# Side-chain swaps in a minibinder against a chalcone isomerase family protein

The starting design was a 64-residue minibinder with three helices. Its first and third helices lay against the strands, loops and one helical stretch of the target, a chalcone isomerase family protein from Alteromonas.

Target sequence: MKKRSRITVIGLFFFGFLMNNNAYANKAVVEEHIGGAEVVGEARFEYFFWDVYDVKLYTPNGEYDPNGAFALSLTYLRDFDGRDIAERSVKEMRKQGQNDSAKLDDWLAQMSSIFPDVKEGQTLTGIAHKDSGHARFFLEDKQIGLVEDEEFTQAFFDIWLGEKTSEPKLRKRLLNR

Starting binder: MNLNGYITEKEAIEFADFMIPNPKNFKKLKKLIKKLFKKKGSPEIRIKEFVKLFLKFEKERKAQ

Folding the sequences together gives this model.
Amino acid sequence: MKKRSRITVIGLFFFGFLMNNNAYANKAVVEEHIGGAEVVGEARFEYFFWDVYDVKLYTPNGEYDPNGAFALSLTYLRDFDGRDIAERSVKEMRKQGQNDSAKLDDWLAQMSSIFPDVKEGQTLTGIAHKDSGHARFFLEDKQIGLVEDEEFTQAFFDIWLGEKTSEPKLRKRLLNR
Amino acid sequence: MNLNGYITEKEAIEFADFMIPNPKNFKKLKKLIKKLFKKKGSPEIRIKEFVKLFLKFEKERKAQ
């Protein structure tokens, strides 16, 4: 009589739980700061053949008011240096008509000090506050910066939401239009 | 990510400018892109071949 050894293989499945934790943390941060976190629209930003990030637009009530409070959560699909994120942001602001070099240099310095290097799967959230005219930034659920500048706040979020955006199809999806 | 296509030199340079906005680093990568297309002698190359160049550049840049 031959004895057969039984091998019990315990599989570990981690992917589902980790992804869900990030989604809850990002929504909770938005809700805490703007009094609600309803998704207006979402999209994947692709540049040529490369998936760059997934982005969601949150508002308190699910309706976008450009003069109201809102948030953009960008979940990166590849690594980026924080400095490259800041430099890209300045280039996009210039494309939309911001031509004050001294102001752009100041904003580049502020963004470079705020934006960390991000890894694939991490979420960078920006929150626009109408009443204070400021932009508040989070990496995951940790606040990483605050820019108390109404003009910066408008120029920054107009990168995605402005009528002169470089990515009008992305804007259309974010606004659910 | 769809890597089963082709990319022109112009598109590769535009991609590099978008992904590497720092002027000094972009200039270095642009030179490598031009060398690759000259070596291939084709108006288009496989995206997989371009991505190999790009990822090598990123790895070497970050190792400094």

Binder residues F15, F18 and M19 met an aromatic patch formed by target F45, Y47, F48, F49 and W50. Nearby, the loop after helix 1 and the end of helix 3 faced charged target residues between R78 and K91.

All structures and outcomes here came from computed predictions, and no affinity was measured. Each step made one or more swaps in the parent sequence, the best design up to that point. Residues belong to the binder unless marked as the target's.

## Step 1: E14F

E14, in helix 1, rested against target F48. Replacing it with phenylalanine gave a predicted loss, and the swap was dropped. F14 still touched target F48 and added a backbone hydrogen bond to target Y47, while P21 lost its packing against target K91. These small changes did not clearly explain the result.

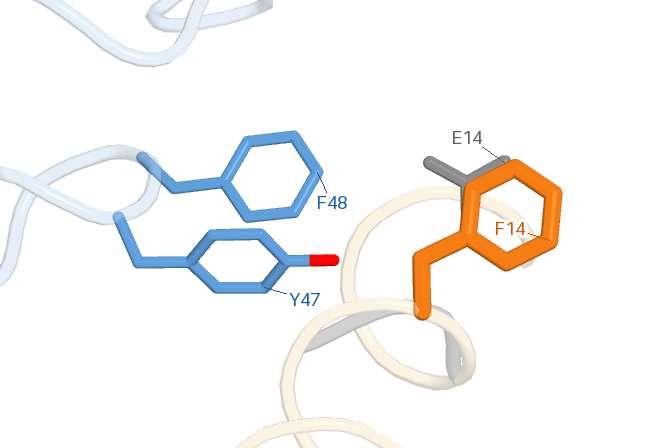
E14F near target Y47 and F48, with the old side chain gray, the new one orange and target residues blue. The close-ups each come from a single predicted structure, whose polar contacts are dashed; the description keeps to bonds found in a majority of the models.

## Step 2: N25D and K48R

Neither N25 in helix 2 nor K48 in helix 3 had a steady target partner. Swapping both was predicted to be neutral, so the parent sequence stayed. D25 formed a salt bridge with target R83 and R48 remained unengaged, but bridges lost by E58 and R61 may have offset the new one.

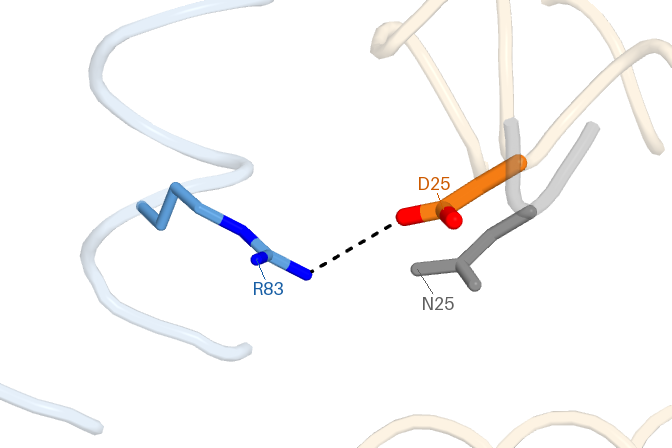
N25D beside target R83.

## Step 3: F18N and K62R

F18, in helix 1, lay against target F45, Y47 and R88, while K62 in helix 3 paired with target D81. The double swap brought a large predicted loss and was discarded. The binder could no longer be placed reliably on the target. Losing the aromatic ring seemed a likelier cause than exchanging two positive residues, although neither swap was tested alone.

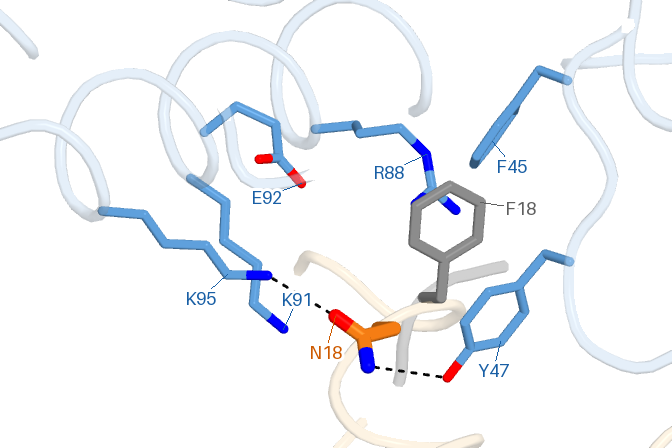
F18N with target F45, Y47, R88, K91, E92 and K95.

## Step 4: L3H and I7Q

In the N-terminal loop, L3 leaned on target F49 and I7 only grazed it. With polar residues at both sites, the variant was expected to be a much weaker binder and was set aside. Its placement on the target was uncertain. The two hydrophobic residues may have helped cover target F49 or supported the binder's own fold.

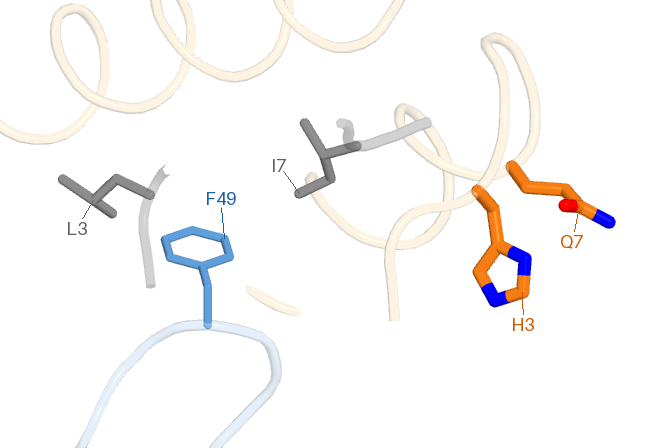
L3H and I7Q, overlaid on the parent's pose, near target F49.

## Step 5: F15L and E58R

F15, in helix 1, touched target Y47, F48, F49 and W50, and E58 in helix 3 formed a salt bridge with target R78. Together the swaps were predicted to be neutral and were not kept. Leucine reached all four aromatic partners. R58 paired with target D81 but approached the positive target R78, so attraction and repulsion may have balanced.

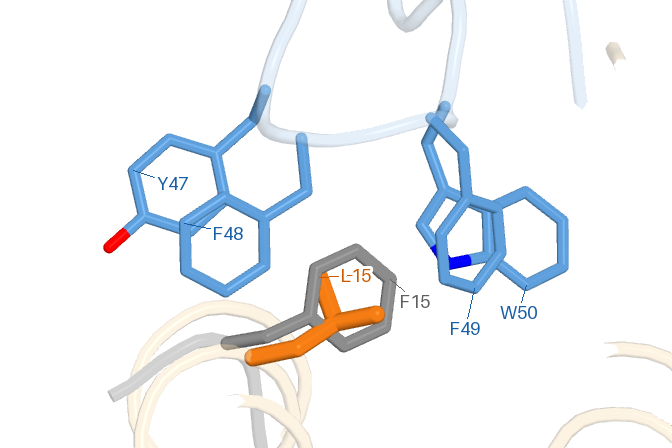
F15L among target Y47, F48, F49 and W50.

## Step 6: M19F and E58D

M19, in helix 1, contacted target W50, R78 and F80, and E58 was paired with target R78. These swaps produced a predicted gain and entered the parent sequence. F19 nestled among target Y47, W50, V52 and F80, while F54 and L55 replaced V51 against target W50. Since D58 had no steady contact, a better fit of the ring in this hydrophobic pocket was a plausible, though unisolated, cause.

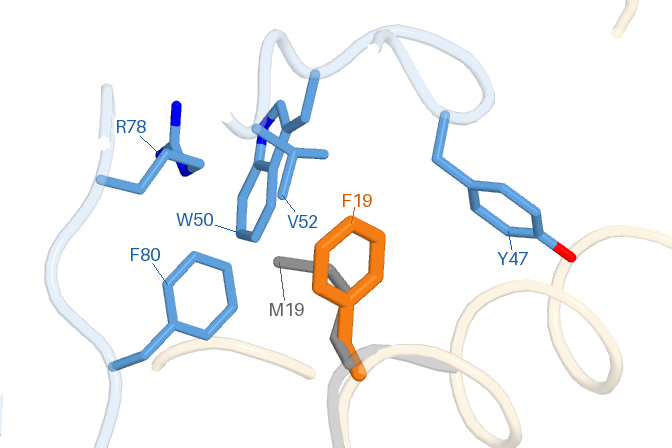
M19F with target Y47, W50, V52, R78 and F80.

## Step 7: E14Q

E14, still against target F48, was changed to its uncharged counterpart, glutamine. The swap was predicted to be beneficial and was carried forward. Q14 made the same contact, leaving the gain unexplained by packing. Taken with step 1, it suggested that this edge of the aromatic patch suited a neutral polar group better than an acid or a bulky ring.

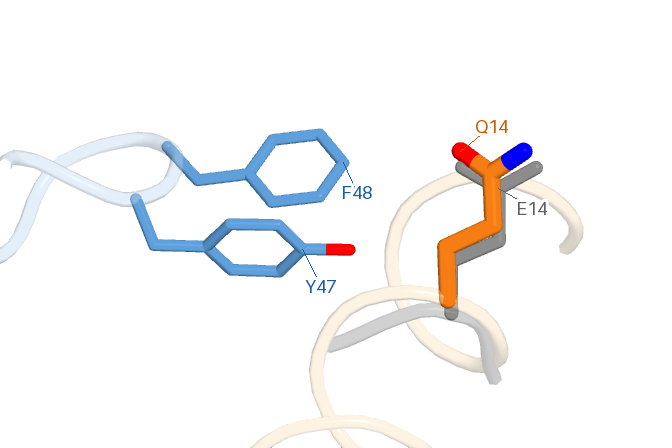
E14Q beside target Y47 and F48.

## Step 8: F15L and I47G

F15 now touched target F48, F49 and W50, and I47 in helix 3 also met target F49. Shrinking both was predicted to be strongly deleterious, and the parent sequence stood. L15 kept its partners, but G47 lost target F49 and L55 lost target W50. Because F15L had been tolerated in step 5, albeit in another background, suspicion fell on glycine, which removes packing and tends to destabilize helices.

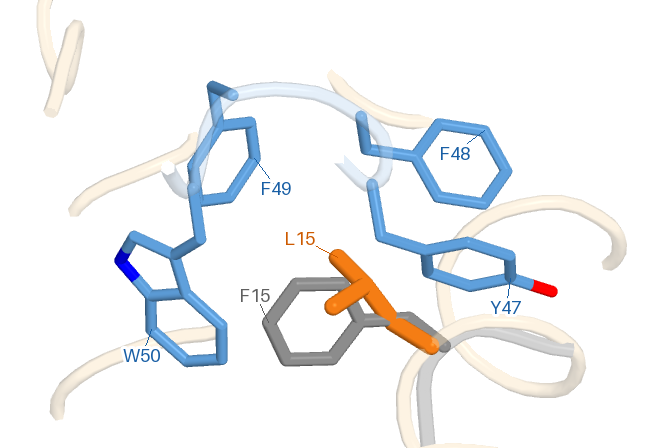
F15L with target Y47, F48, F49 and W50.

## Step 9: P21V

P21, in the loop after helix 1, sat against target D84, E87 and R88. Valine caused a large predicted loss and was rejected. It no longer reached target D84, and hydrogen bonds from D17 to target R88 and from N22 to target E87 disappeared. Proline's constrained backbone probably held its neighbors in position.

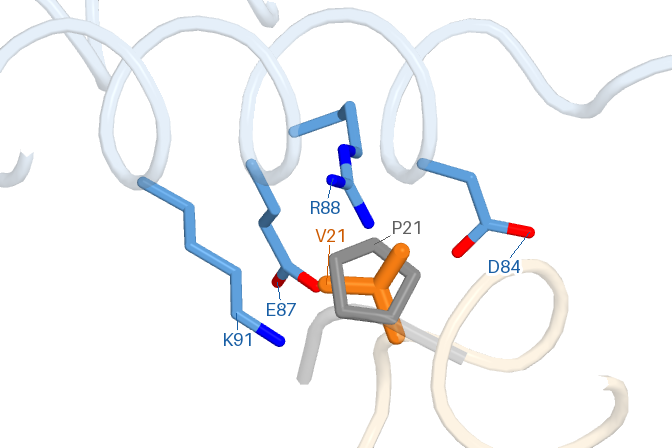
P21V with target D84, E87, R88 and K91.

## Step 10: M1L and P21N

The N-terminal M1 by now only brushed target F49, while P21 lay on target D84, E87 and R88. The variant was expected to be a far weaker binder and was not retained. L1 had no steady contact. N21 hydrogen-bonded to target K91 but, like valine, lost target D84, and N22 lost a hydrogen bond to target E87. That resemblance pointed to the missing proline.

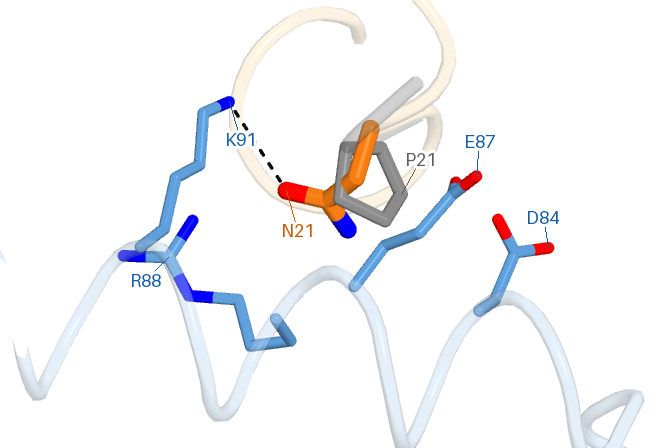
P21N with target D84, E87, R88 and K91.

## Step 11: L3V

In this parent, loop residue L3 made only glancing contact with target F49. Shortening it to valine was predicted to be neutral, so leucine stayed. V3 had no steady partner, suggesting that the marginal contact contributed little.

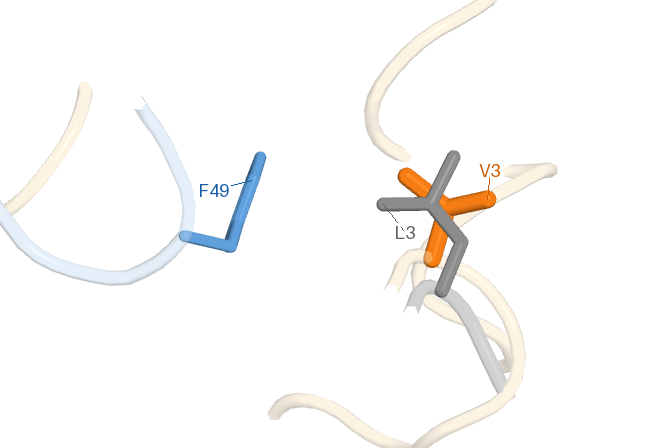
L3V near target F49.

## Step 12: M1Q and D17E

M1 grazed target F49. D17, in helix 1, made backbone hydrogen bonds to target R88 and K91 and a salt bridge with the latter. The swaps yielded no clear predicted gain or loss and were not adopted. Q1 hydrogen-bonded to the backbone of target F49, and E17 formed salt bridges with both target R88 and K91. Competition from water may have limited the value of these added polar contacts.

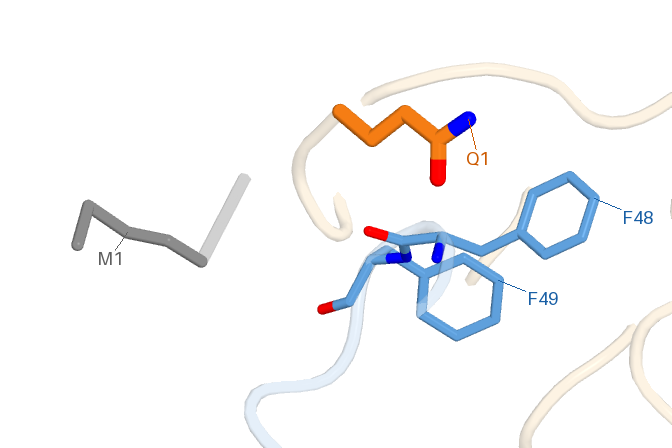
M1Q near target F48 and F49, with the old binder overlaid on the new pose.

## Step 13: N22W and L55V

Loop residue N22 hydrogen-bonded to target E87, and L55 in helix 3 touched target W50. This pair was predicted to be neutral, leaving the parent sequence unchanged. V55 kept its contact, while W22 lay against target R83 and L108 and made a backbone hydrogen bond to target D84. One set of interactions apparently substituted for another.

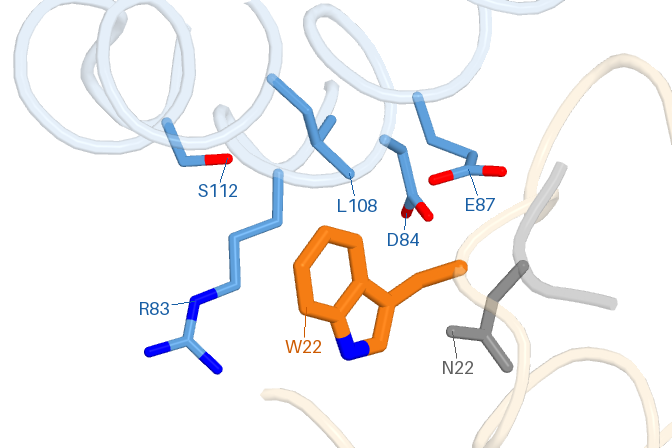
N22W with target R83, D84, E87, L108 and S112.

## Step 14: Q14E and D17K

In helix 1, Q14 rested on target F48 and D17 engaged target R88 and K91. A large predicted loss followed the swaps, and both were dropped. E14 kept its contact, but K17 merely skimmed target R88, without the former salt bridge or hydrogen bonds. Placing lysine beside two positive residues probably compounded the cost of undoing step 7.

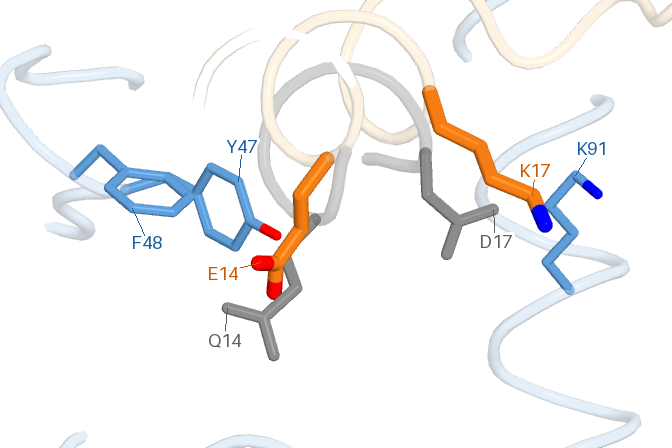
Q14E and D17K with target Y47, F48 and K91.

## Step 15: F15Y

F15, lying against target F48, F49 and W50, received a single hydroxyl group. The swap was predicted to be strongly deleterious, so phenylalanine remained. Y15 hydrogen-bonded to target R78 but left target F48 and F49, while F54 and L55 lost target W50. Satisfying the hydroxyl seemingly shifted the ring at the expense of hydrophobic packing.

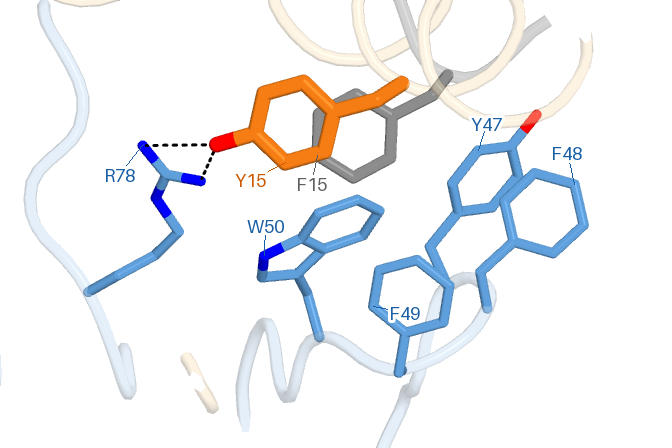
F15Y with target Y47, F48, F49, W50 and R78.

## Step 16: M1Q, D17E and N25D

M1 brushed target F49, D17 engaged target R88 and K91, and N25 had no steady partner. With all three swapped, the design was expected to be a stronger binder and became the parent sequence. Q1 lay on target W50, E17 bridged target R88 and K91, and P21 regained packing and a backbone hydrogen bond with target K91.

Only N25D distinguished this variant from that of step 12, so it appeared to tip the balance, perhaps through attraction to target R83. Yet D25 scarcely touched that residue and had brought no predicted gain alongside K48R, so its value probably depended on context.

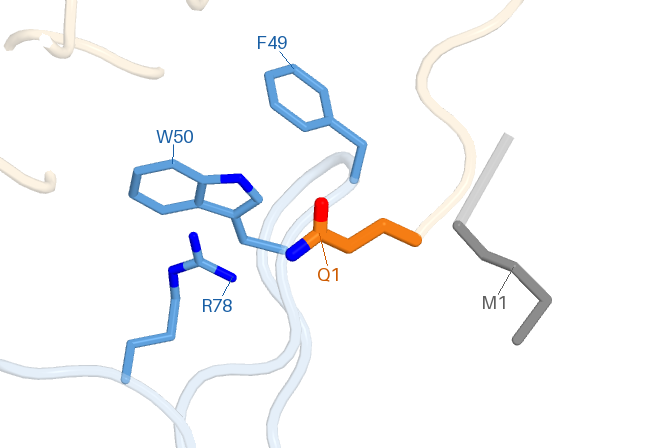
M1Q with target F49, W50 and R78.

## Step 17: F15W and E17Y

In helix 1, F15 contacted target F48, F49 and W50, and E17 paired with target R88 and K91. Installing large aromatic residues at both sites gave a large predicted loss, and neither was kept. W15 retained its partners and added target Y47. Y17 touched target K91 but formed neither salt bridge, and P21 lost its hold on that lysine. The missing charge, crowding by tryptophan, or both could have been responsible.

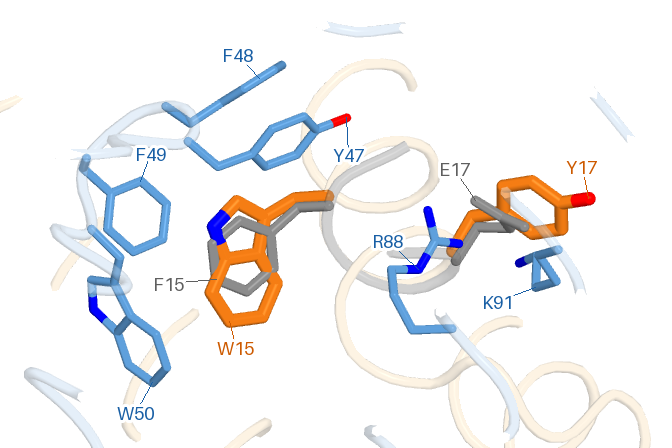
F15W and E17Y with target Y47, F48, F49, W50, R88 and K91.

## Step 18: E11D and P23E

E11 in helix 1 touched target F48, whereas P23 in helix 2 had no steady target contact. The pair was predicted to be beneficial and was kept. D11 preserved its contact, E23 formed a salt bridge with target K91, and K62 gained one with target D84. The added charge pairing offered a likely explanation, although the two swaps were not separated.

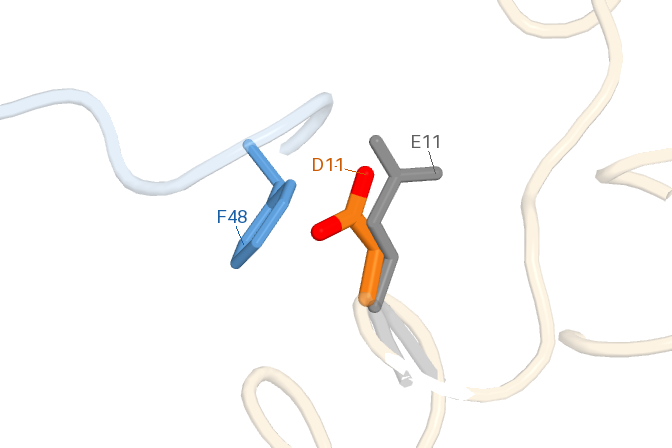
E11D beside target F48.

## The resulting design

The best design came from step 18 and carried M1Q, E11D, E14Q, D17E, M19F, P23E, N25D and E58D. It was expected to be a much stronger binder than the starting design, and its interface was modeled with confidence.

Final binder: QNLNGYITEKDAIQFAEFFIPNEKDFKKLKKLIKKLFKKKGSPEIRIKEFVKLFLKFDKERKAQ

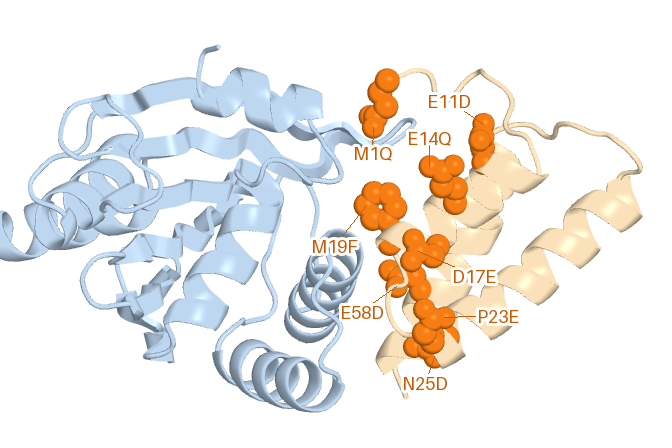
The final complex, with the target pale blue, the binder pale orange and side chains that differ from the start as orange spheres.

## What this target wants from a binder

The predictions favored a hydrophobic center of three phenylalanines: F15 against target F48, F49 and W50; F18 against target F45, Y47 and R88; and F19 among target Y47, W50, V52 and F80. Helix 3 completed the cover, with I47, F50 and V51 on target F49, and F54 and L55 on target W50. At the edge, position 14 did best as neutral glutamine.

Around that center, the predictions favored complementary charges: acids at 17 and 23 facing the positive patch of target R88 and K91, and basic residues at 61 and 62 near target D81 and D84. Proline at 21 appeared to organize the adjoining hydrogen bonds.

The clearest swaps to avoid were tyrosine at 15 and replacement of P21. Large predicted losses also accompanied asparagine at 18, glycine at 47, lysine or tyrosine at 17, tryptophan at 15, and polar residues at 3 and 7, though each occurred in a double swap. A new hydrogen bond or salt bridge did not ensure a predicted gain, and the favored designs all kept the aromatic packing and the proline loop intact.